The target is a PepSY domain-containing protein from Shewanella, and the sequence used here may be only one domain of it. The binder is a 76-residue minibinder. Every structure and binding outcome below is computed; nothing has been measured in a laboratory.

Target sequence: MHAGPFAKPERTTQGQEAKLKVRSGDEAARLVKQAYGGKVLRVQSVKVNGNPGYRVKLLQDSGRIVYVSVDARSGRLQAN
Starting binder sequence: MIVELEGAIVTIIKDEDGDAQVIIRGKDKKGRPIELYAFMPKNENGLKLNEKEFFKYYSEETKEKIKKYARIVINQ

Computed backbone of the complex, before any changes:
């Protein structure tokens, strides 16, 4: 009899097609801030290249407002 | 460095969220073009300049630069 619900330290990894490299809006904001600096003003869940993703509104140190798309599957950032 | 803007033009561009990008264009004393940017978050009274909210999102370095130049514009 295997250990039931009390022990789940490691599980066989299942298929990876739904696995996301960026798992939250907060993570998307951190990546955008790390890559571009500035201050994150808003994060919206959107589709990016057909994948789940985020559109991050960023206030750059210069005072410019820019938007950065984050593809949640690939982790790719693209300034728009 | 101190930059004074003569004849500065202020452009205000409202975005889809109701916030505004403020662009201040002018020339310094040596005739060099100067372009400054500011952010004005949406508020219910329109685009009133409120110094606290105007600078809320800027680094201290950027804030000091804007205070030097935008005194000509913000005090209008």
């Amino acid at each position: 009899m295997h250990a039931g619900p009390f022990a789940k330290p490691e599980r066989t990894t299942q298929g990876q097609e739904a696995k996301l490299k960026v798992r939250s809006g907060d993570e998307a904001a951190r990546l955008v801030k790390q890559a571009y600096g500035g201050k994150v003003l808003r994060v919206q869940s959107v589709k990016v290249n057909g994948n789940p993703g985020y559109r991050v509104k960023l206030l750059q140190d210069s005072g410019r407002i820019v938007y950065v798309s984050v593809d949640a599957r690939s982790g790719r950032l693209q300034a728009n | 460095m101190i930059v004074e803007l003569e004849g500065a033009i202020v452009t205000i561009i409202k975005d889809e969220d109701g916030d505004a990008q403020v662009i201040i264009r002018g020339k310094d004393k040596k005739g060099r073009p100067i372009e400054l940017y500011a952010f004005m978050p949406k508020n219910e009274n329109g685009l009133k300049l409120n110094e606290k909210e105007f600078f809320k999102y800027y680094s201290e370095e950027t804030k000091e630069k804007i205070k030097k130049y935008a005194r000509i514009v913000i005090n209008q």

The starting design sits against target strands and the loop around Asp61 and Ser62. Its acidic residues face a basic patch: binder Asp15, Asp17 and Asp19 form salt bridges with target Lys57, Asp17 and Asp19 also pair with target Arg42, and binder Glu16 pairs with target Arg55. Alongside, binder Phe39 and Tyr57 cover the greasier target Leu41 and Leu59. Binder Gln21 hydrogen-bonds to the backbone of target Gly63 and Ile65, and binder Tyr37 reaches target Arg64. This is the first parent sequence; each mutant is compared with the parent of its moment.

Characterise the predicted binding outcome of F39Y. Binder Phe39, on strand 4, lies against target Leu41, Leu59 and Ile65. The mutation keeps the aromatic ring and adds a hydroxyl.

Result: Predicted binding is about unchanged, and the parent sequence stays. Tyr39 covers the same three target residues, probably because the ring does most of the work.

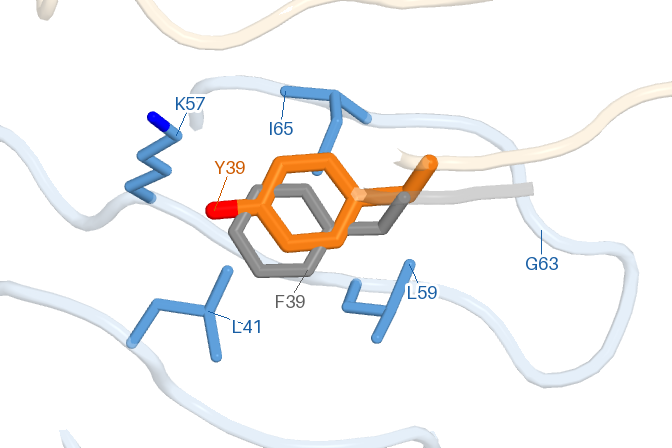
Close-up of F39Y, with the old side chain gray, the new one orange, and target Leu41, Lys57, Leu59, Gly63 and Ile65 blue. These views use one predicted model apiece and draw its polar contacts as dashes; only those that persist from model to model count as bonds in the text.

In the computational model, does K48Y tighten or loosen the complex with the target? Binder Lys48 sits in a loop and has no steady target contact. The mutation trades a flexible positive charge for an aromatic ring.

Result: It tightens the modelled complex by a large margin, and K48Y becomes the parent sequence. Tyr48 now rests on target Leu59, and the pose shifts. Binder Phe39 gains target Lys57, while binder Gln21 loses its hydrogen bonds to the target backbone. A ring likely suits greasy Leu59 better than a lysine does.

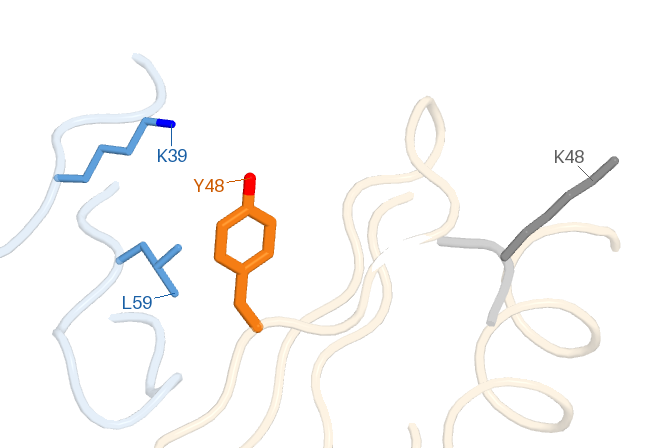
Close-up of K48Y, the old binder laid onto the new pose, with target Lys39 and Leu59.

Is the G46K mutant predicted to be worse at binding than the parent sequence? Binder Gly46 is a loop residue with no steady target contact, and the mutation gives it a long, charged side chain.

Result: Yes, far worse, so the parent sequence stays. Lys46 finds no steady contact either. Binder Gln21 regains its hydrogen bonds to the backbone of target Gly63 and Ile65, but Phe39 loses Lys57. These contacts don't explain so large a drop.

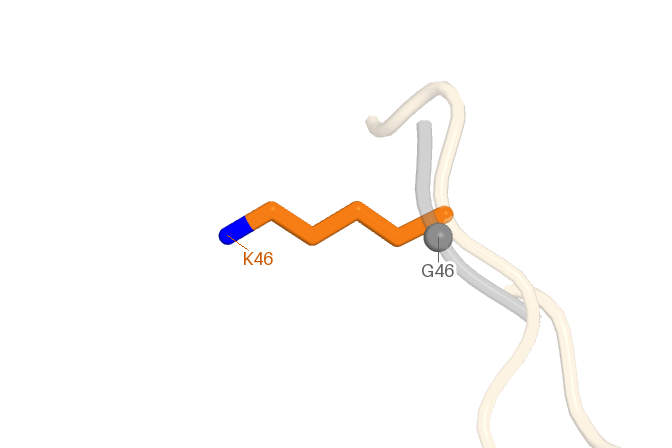
Close-up of G46K, where no target residue is close enough to be drawn.

Would the A38K mutant be expected to bind the target less well than the parent sequence? Binder Ala38, on strand 4, only grazes target Gly63.

Result: Yes, much less well in the prediction, and the parent sequence is kept. Lys38 makes the same marginal contact, though binder Asp17 gains a hydrogen bond to target Tyr67. One possible reason is that another positive charge is unwelcome near a surface already rich in arginine and lysine.

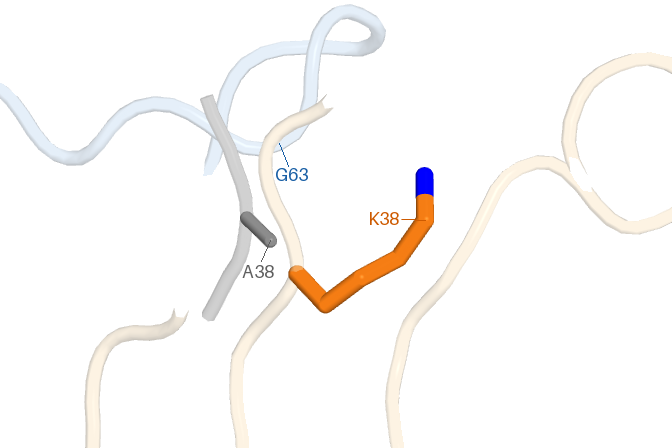
Close-up of A38K, with target Gly63.

Would swapping the parent sequence for the D19W mutant improve our modelled hit against the target? Binder Asp19, on strand 3, holds a salt bridge with target Lys57. The mutation replaces its charge with a large aromatic side chain.

Result: No, a predicted setback; the parent sequence remains. Trp19 lies against target Lys57 and Ile65, but the salt bridge is gone. Binder Phe39 also loses Leu41 and Lys57, and Tyr48 loses Leu59. The new bulk may be disturbing these neighbours.

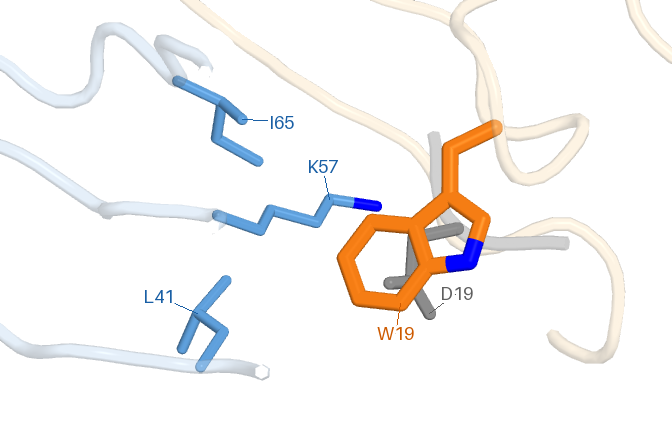
Close-up of D19W, with target Leu41, Lys57 and Ile65.

I'm deciding whether to order the D19E mutant of this binder. Is it predicted to bind the target better or worse than the parent sequence? The same Asp19 keeps its negative charge here but gains length.

Result: Much worse in the prediction, so the parent sequence stands. Glu19 still pairs with target Lys57, yet binder Phe39 loses Lys57 and Tyr48 loses Leu59. Charge alone is evidently not enough in this model; the extra length may upset the packing nearby.

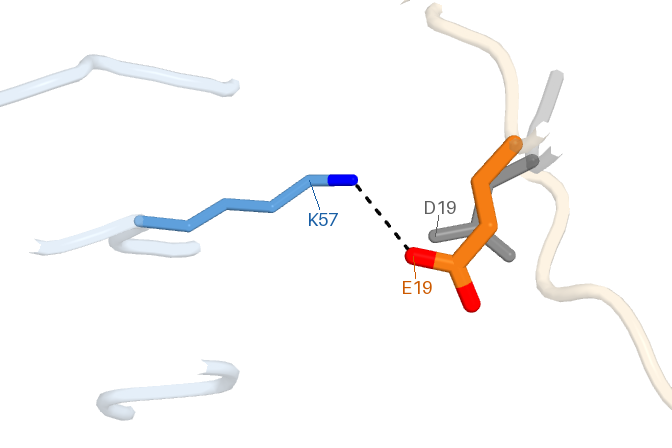
Close-up of D19E, with target Lys57.

Characterise the predicted binding outcome of D17M. Binder Asp17, in a loop, forms salt bridges with target Arg42 and Lys57. Methionine is longer and uncharged.

Result: Predicted binding is impaired, and the parent sequence is retained. Met17 still touches Arg42 and Lys57, and binder Glu16 gains contact with target Tyr67. The likely cost is the lost charge pairing with two basic residues.

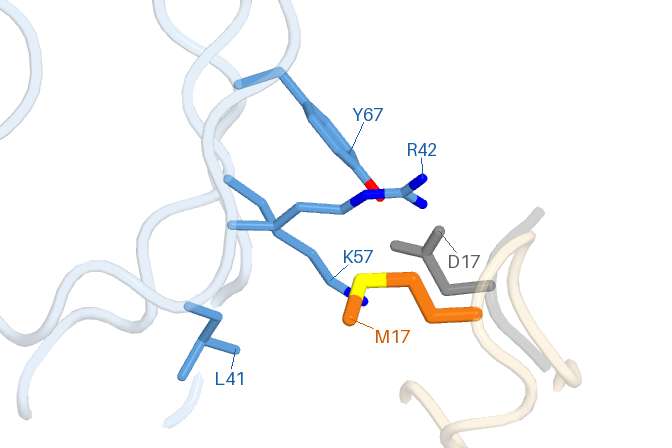
Close-up of D17M, with target Leu41, Arg42, Lys57 and Tyr67.

In the computational model, does F39W tighten or loosen the complex with the target? In the current parent sequence, binder Phe39 covers target Leu41, Lys57, Leu59 and Ile65. The mutation swaps in a larger aromatic side chain.

Result: It loosens the modelled complex badly, and the parent sequence stays. Trp39 keeps Leu41, Leu59 and Ile65 but loses Lys57, while binder Tyr37 gains target Ser62. The larger ring system is perhaps too big for this spot.

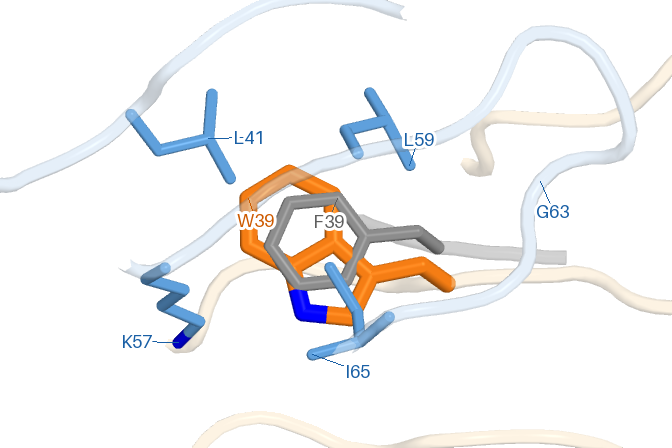
Close-up of F39W, with target Leu41, Lys57, Leu59, Gly63 and Ile65.

Is the D17W mutant predicted to be worse at binding than the parent sequence? This returns to binder Asp17 and its salt bridges with target Arg42 and Lys57, now offering a broad aromatic surface instead.

Result: Yes, far worse, and the parent sequence is unchanged. Trp17 reaches target Arg42, Lys57 and Tyr67, and binder Gln21 regains its backbone hydrogen bonds, but Phe39 loses Lys57. As with methionine, added contact doesn't seem to repay the missing negative charge.

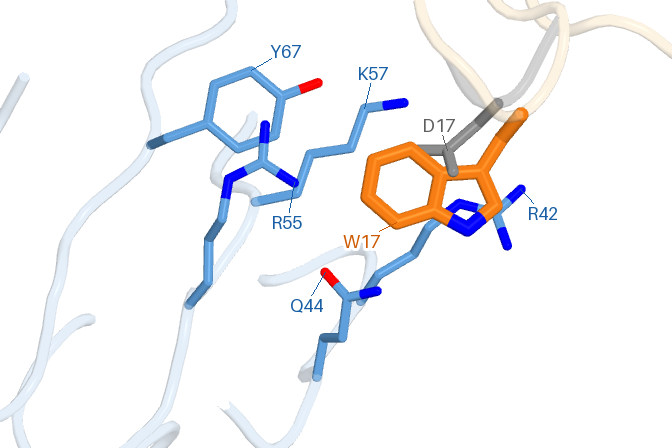
Close-up of D17W, with target Arg42, Gln44, Arg55, Lys57 and Tyr67.

Would the Y48F mutant be expected to bind the target less well than the parent sequence? Binder Tyr48 rests on target Leu59. The mutation removes only its hydroxyl.

Result: No, about as well in the prediction; the parent sequence stays. Phe48 keeps the contact with Leu59, which suggests that the ring matters here more than the hydroxyl.

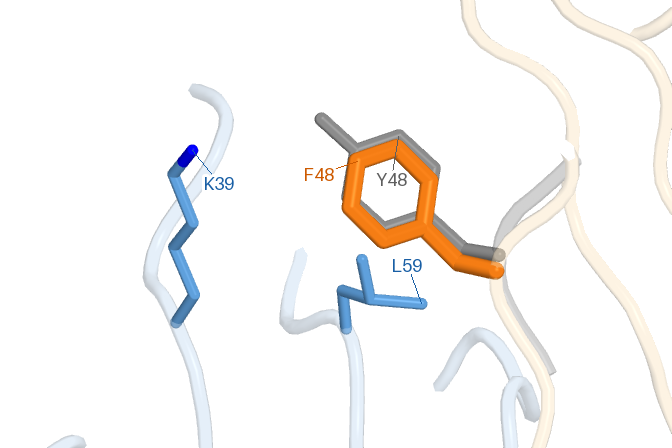
Close-up of Y48F, with target Lys39 and Leu59.

Would swapping the parent sequence for the I23V mutant improve our modelled hit against the target? Binder Ile23, on strand 3, has no steady target contact, and valine is a slightly smaller side chain of the same greasy kind.

Result: No, it's predicted to be a lateral change, and the parent sequence is kept. Val23 makes no steady contact either, in keeping with so mild a substitution.

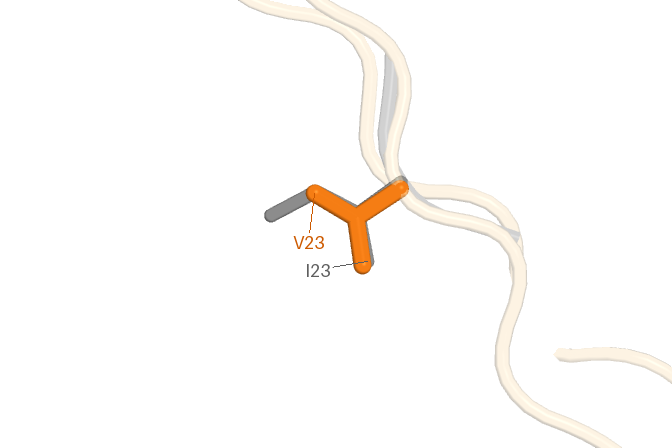
Close-up of I23V, where no target residue is close enough to be drawn.

I'm deciding whether to order the D19S mutant. Is it predicted to bind the target better or worse than the parent sequence? Binder Asp19 pairs with target Lys57; serine is small and polar but carries no charge.

Result: Worse; predicted binding drops, and the parent sequence remains. Ser19 keeps a hydrogen bond to Lys57, but binder Asp17 loses its salt bridge with target Arg42. A neutral partner is probably a weaker match for lysine.

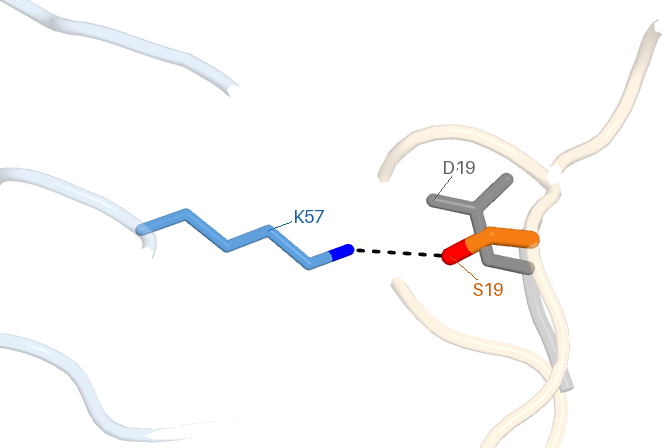
Close-up of D19S, with target Lys57.

Characterise the predicted binding outcome of F39L. Binder Phe39 touches target Leu41, Lys57, Leu59 and Ile65. Leucine stays greasy but gives up the aromatic ring.

Result: Predicted binding is severely impaired, and the parent sequence stays. Leu39 holds only Leu59 and Ile65. Binder Gln21 regains its backbone hydrogen bonds, without rescuing the prediction. The smaller side chain likely covers too little of the patch.

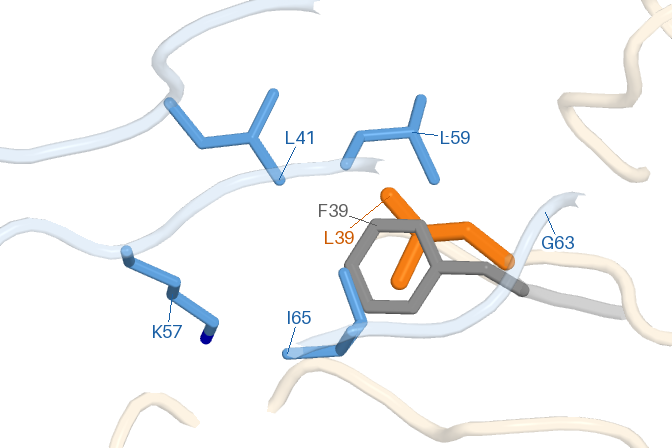
Close-up of F39L, with target Leu41, Lys57, Leu59, Gly63 and Ile65.

In the computational model, does N50F tighten or loosen the complex with the target? Binder Asn50, a loop residue, makes only marginal contact with target Asp61 and Ser62. The mutation puts a greasy ring there.

Result: It loosens the modelled complex greatly, so the parent sequence holds. Phe50 does lie against Ser62, but a greasy ring is probably a poor match for these polar loop residues.

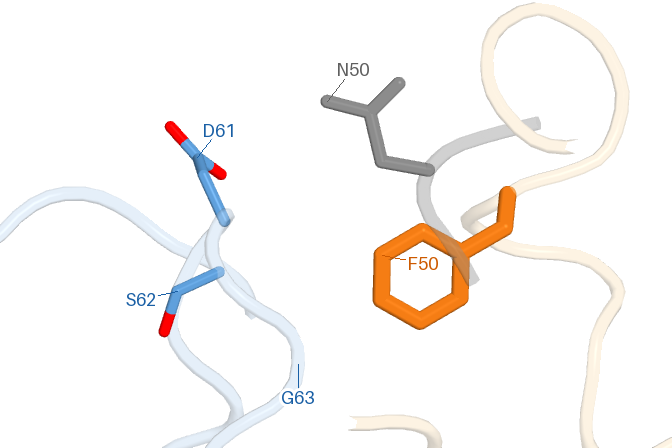
Close-up of N50F, the old binder laid onto the new pose, with target Asp61, Ser62 and Gly63.

Is the P41A mutant predicted to be worse at binding than the parent sequence? Binder Pro41 sits in a loop without steady target contact. Alanine is small and lacks proline's rigid ring.

Result: No, it's predicted to be better, and K48Y + P41A becomes the parent sequence. Ala41 itself touches nothing steadily. Binder Tyr48, however, gains target Asp61 and Gly63, while Phe39 loses Lys57. The benefit may come indirectly, through a more adaptable loop.

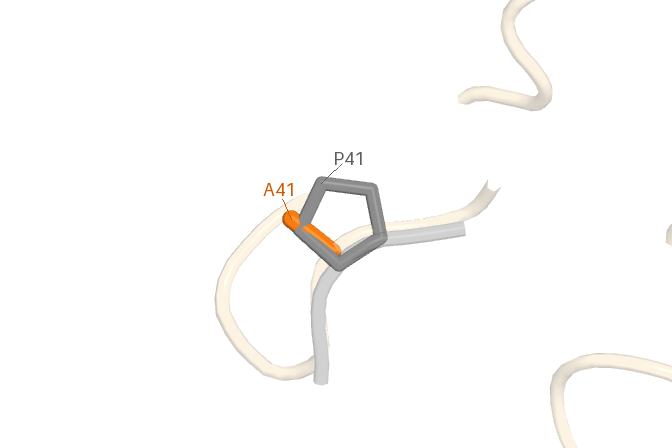
Close-up of P41A, where no target residue is close enough to be drawn.

Would the F39T mutant be expected to bind the target less well than the parent sequence? Binder Phe39 now covers target Leu41, Leu59 and Ile65. Threonine is smaller and more polar.

Result: Yes, far less well in the prediction, and the parent sequence stays. Thr39 keeps Leu59 and Ile65 and adds a hydrogen bond to the backbone of target Gly63, but loses Leu41. That polar contact probably can't replace the lost aromatic surface.

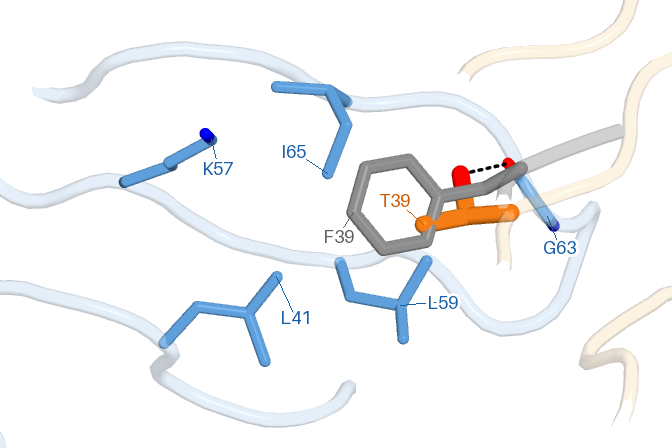
Close-up of F39T, with target Leu41, Lys57, Leu59, Gly63 and Ile65.

The overall best is therefore K48Y + P41A, predicted to bind far better than the starting design.

Final binder sequence: MIVELEGAIVTIIKDEDGDAQVIIRGKDKKGRPIELYAFMAKNENGLYLNEKEFFKYYSEETKEKIKKYARIVINQ

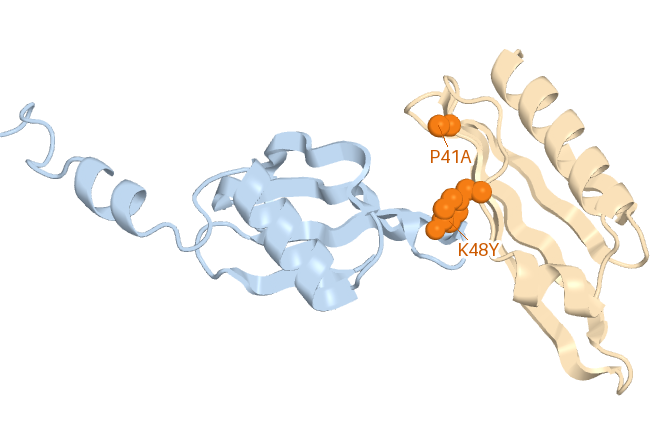
The whole final complex, target pale blue and binder pale orange, with the side chains that differ from the start as orange spheres.

What does this target want from a binder? The predictions favor negative charge facing target Arg42 and Lys57. At binder position 17, neither methionine nor tryptophan replaces aspartate; at position 19, tryptophan, glutamate and serine all fall short, so size seems to matter as well as charge. Binder Asp15 and Glu16 appear to serve the same basic patch, but neither is varied.

Beside that patch, target Leu41, Leu59 and Ile65 favor a single aromatic ring at binder position 39. Phenylalanine serves well, and tyrosine looks equivalent, though it is tried only in the starting design; tryptophan, leucine and threonine are all predicted to be much worse. Position 48 also favors a ring over target Leu59, with tyrosine and phenylalanine comparable.

The predictions advise against lysine at binder positions 38 and 46, and against a greasy ring at position 50, beside target Asp61 and Ser62. Position 41 shows that a residue without steady contact can still matter, while the mild change at position 23 makes little difference.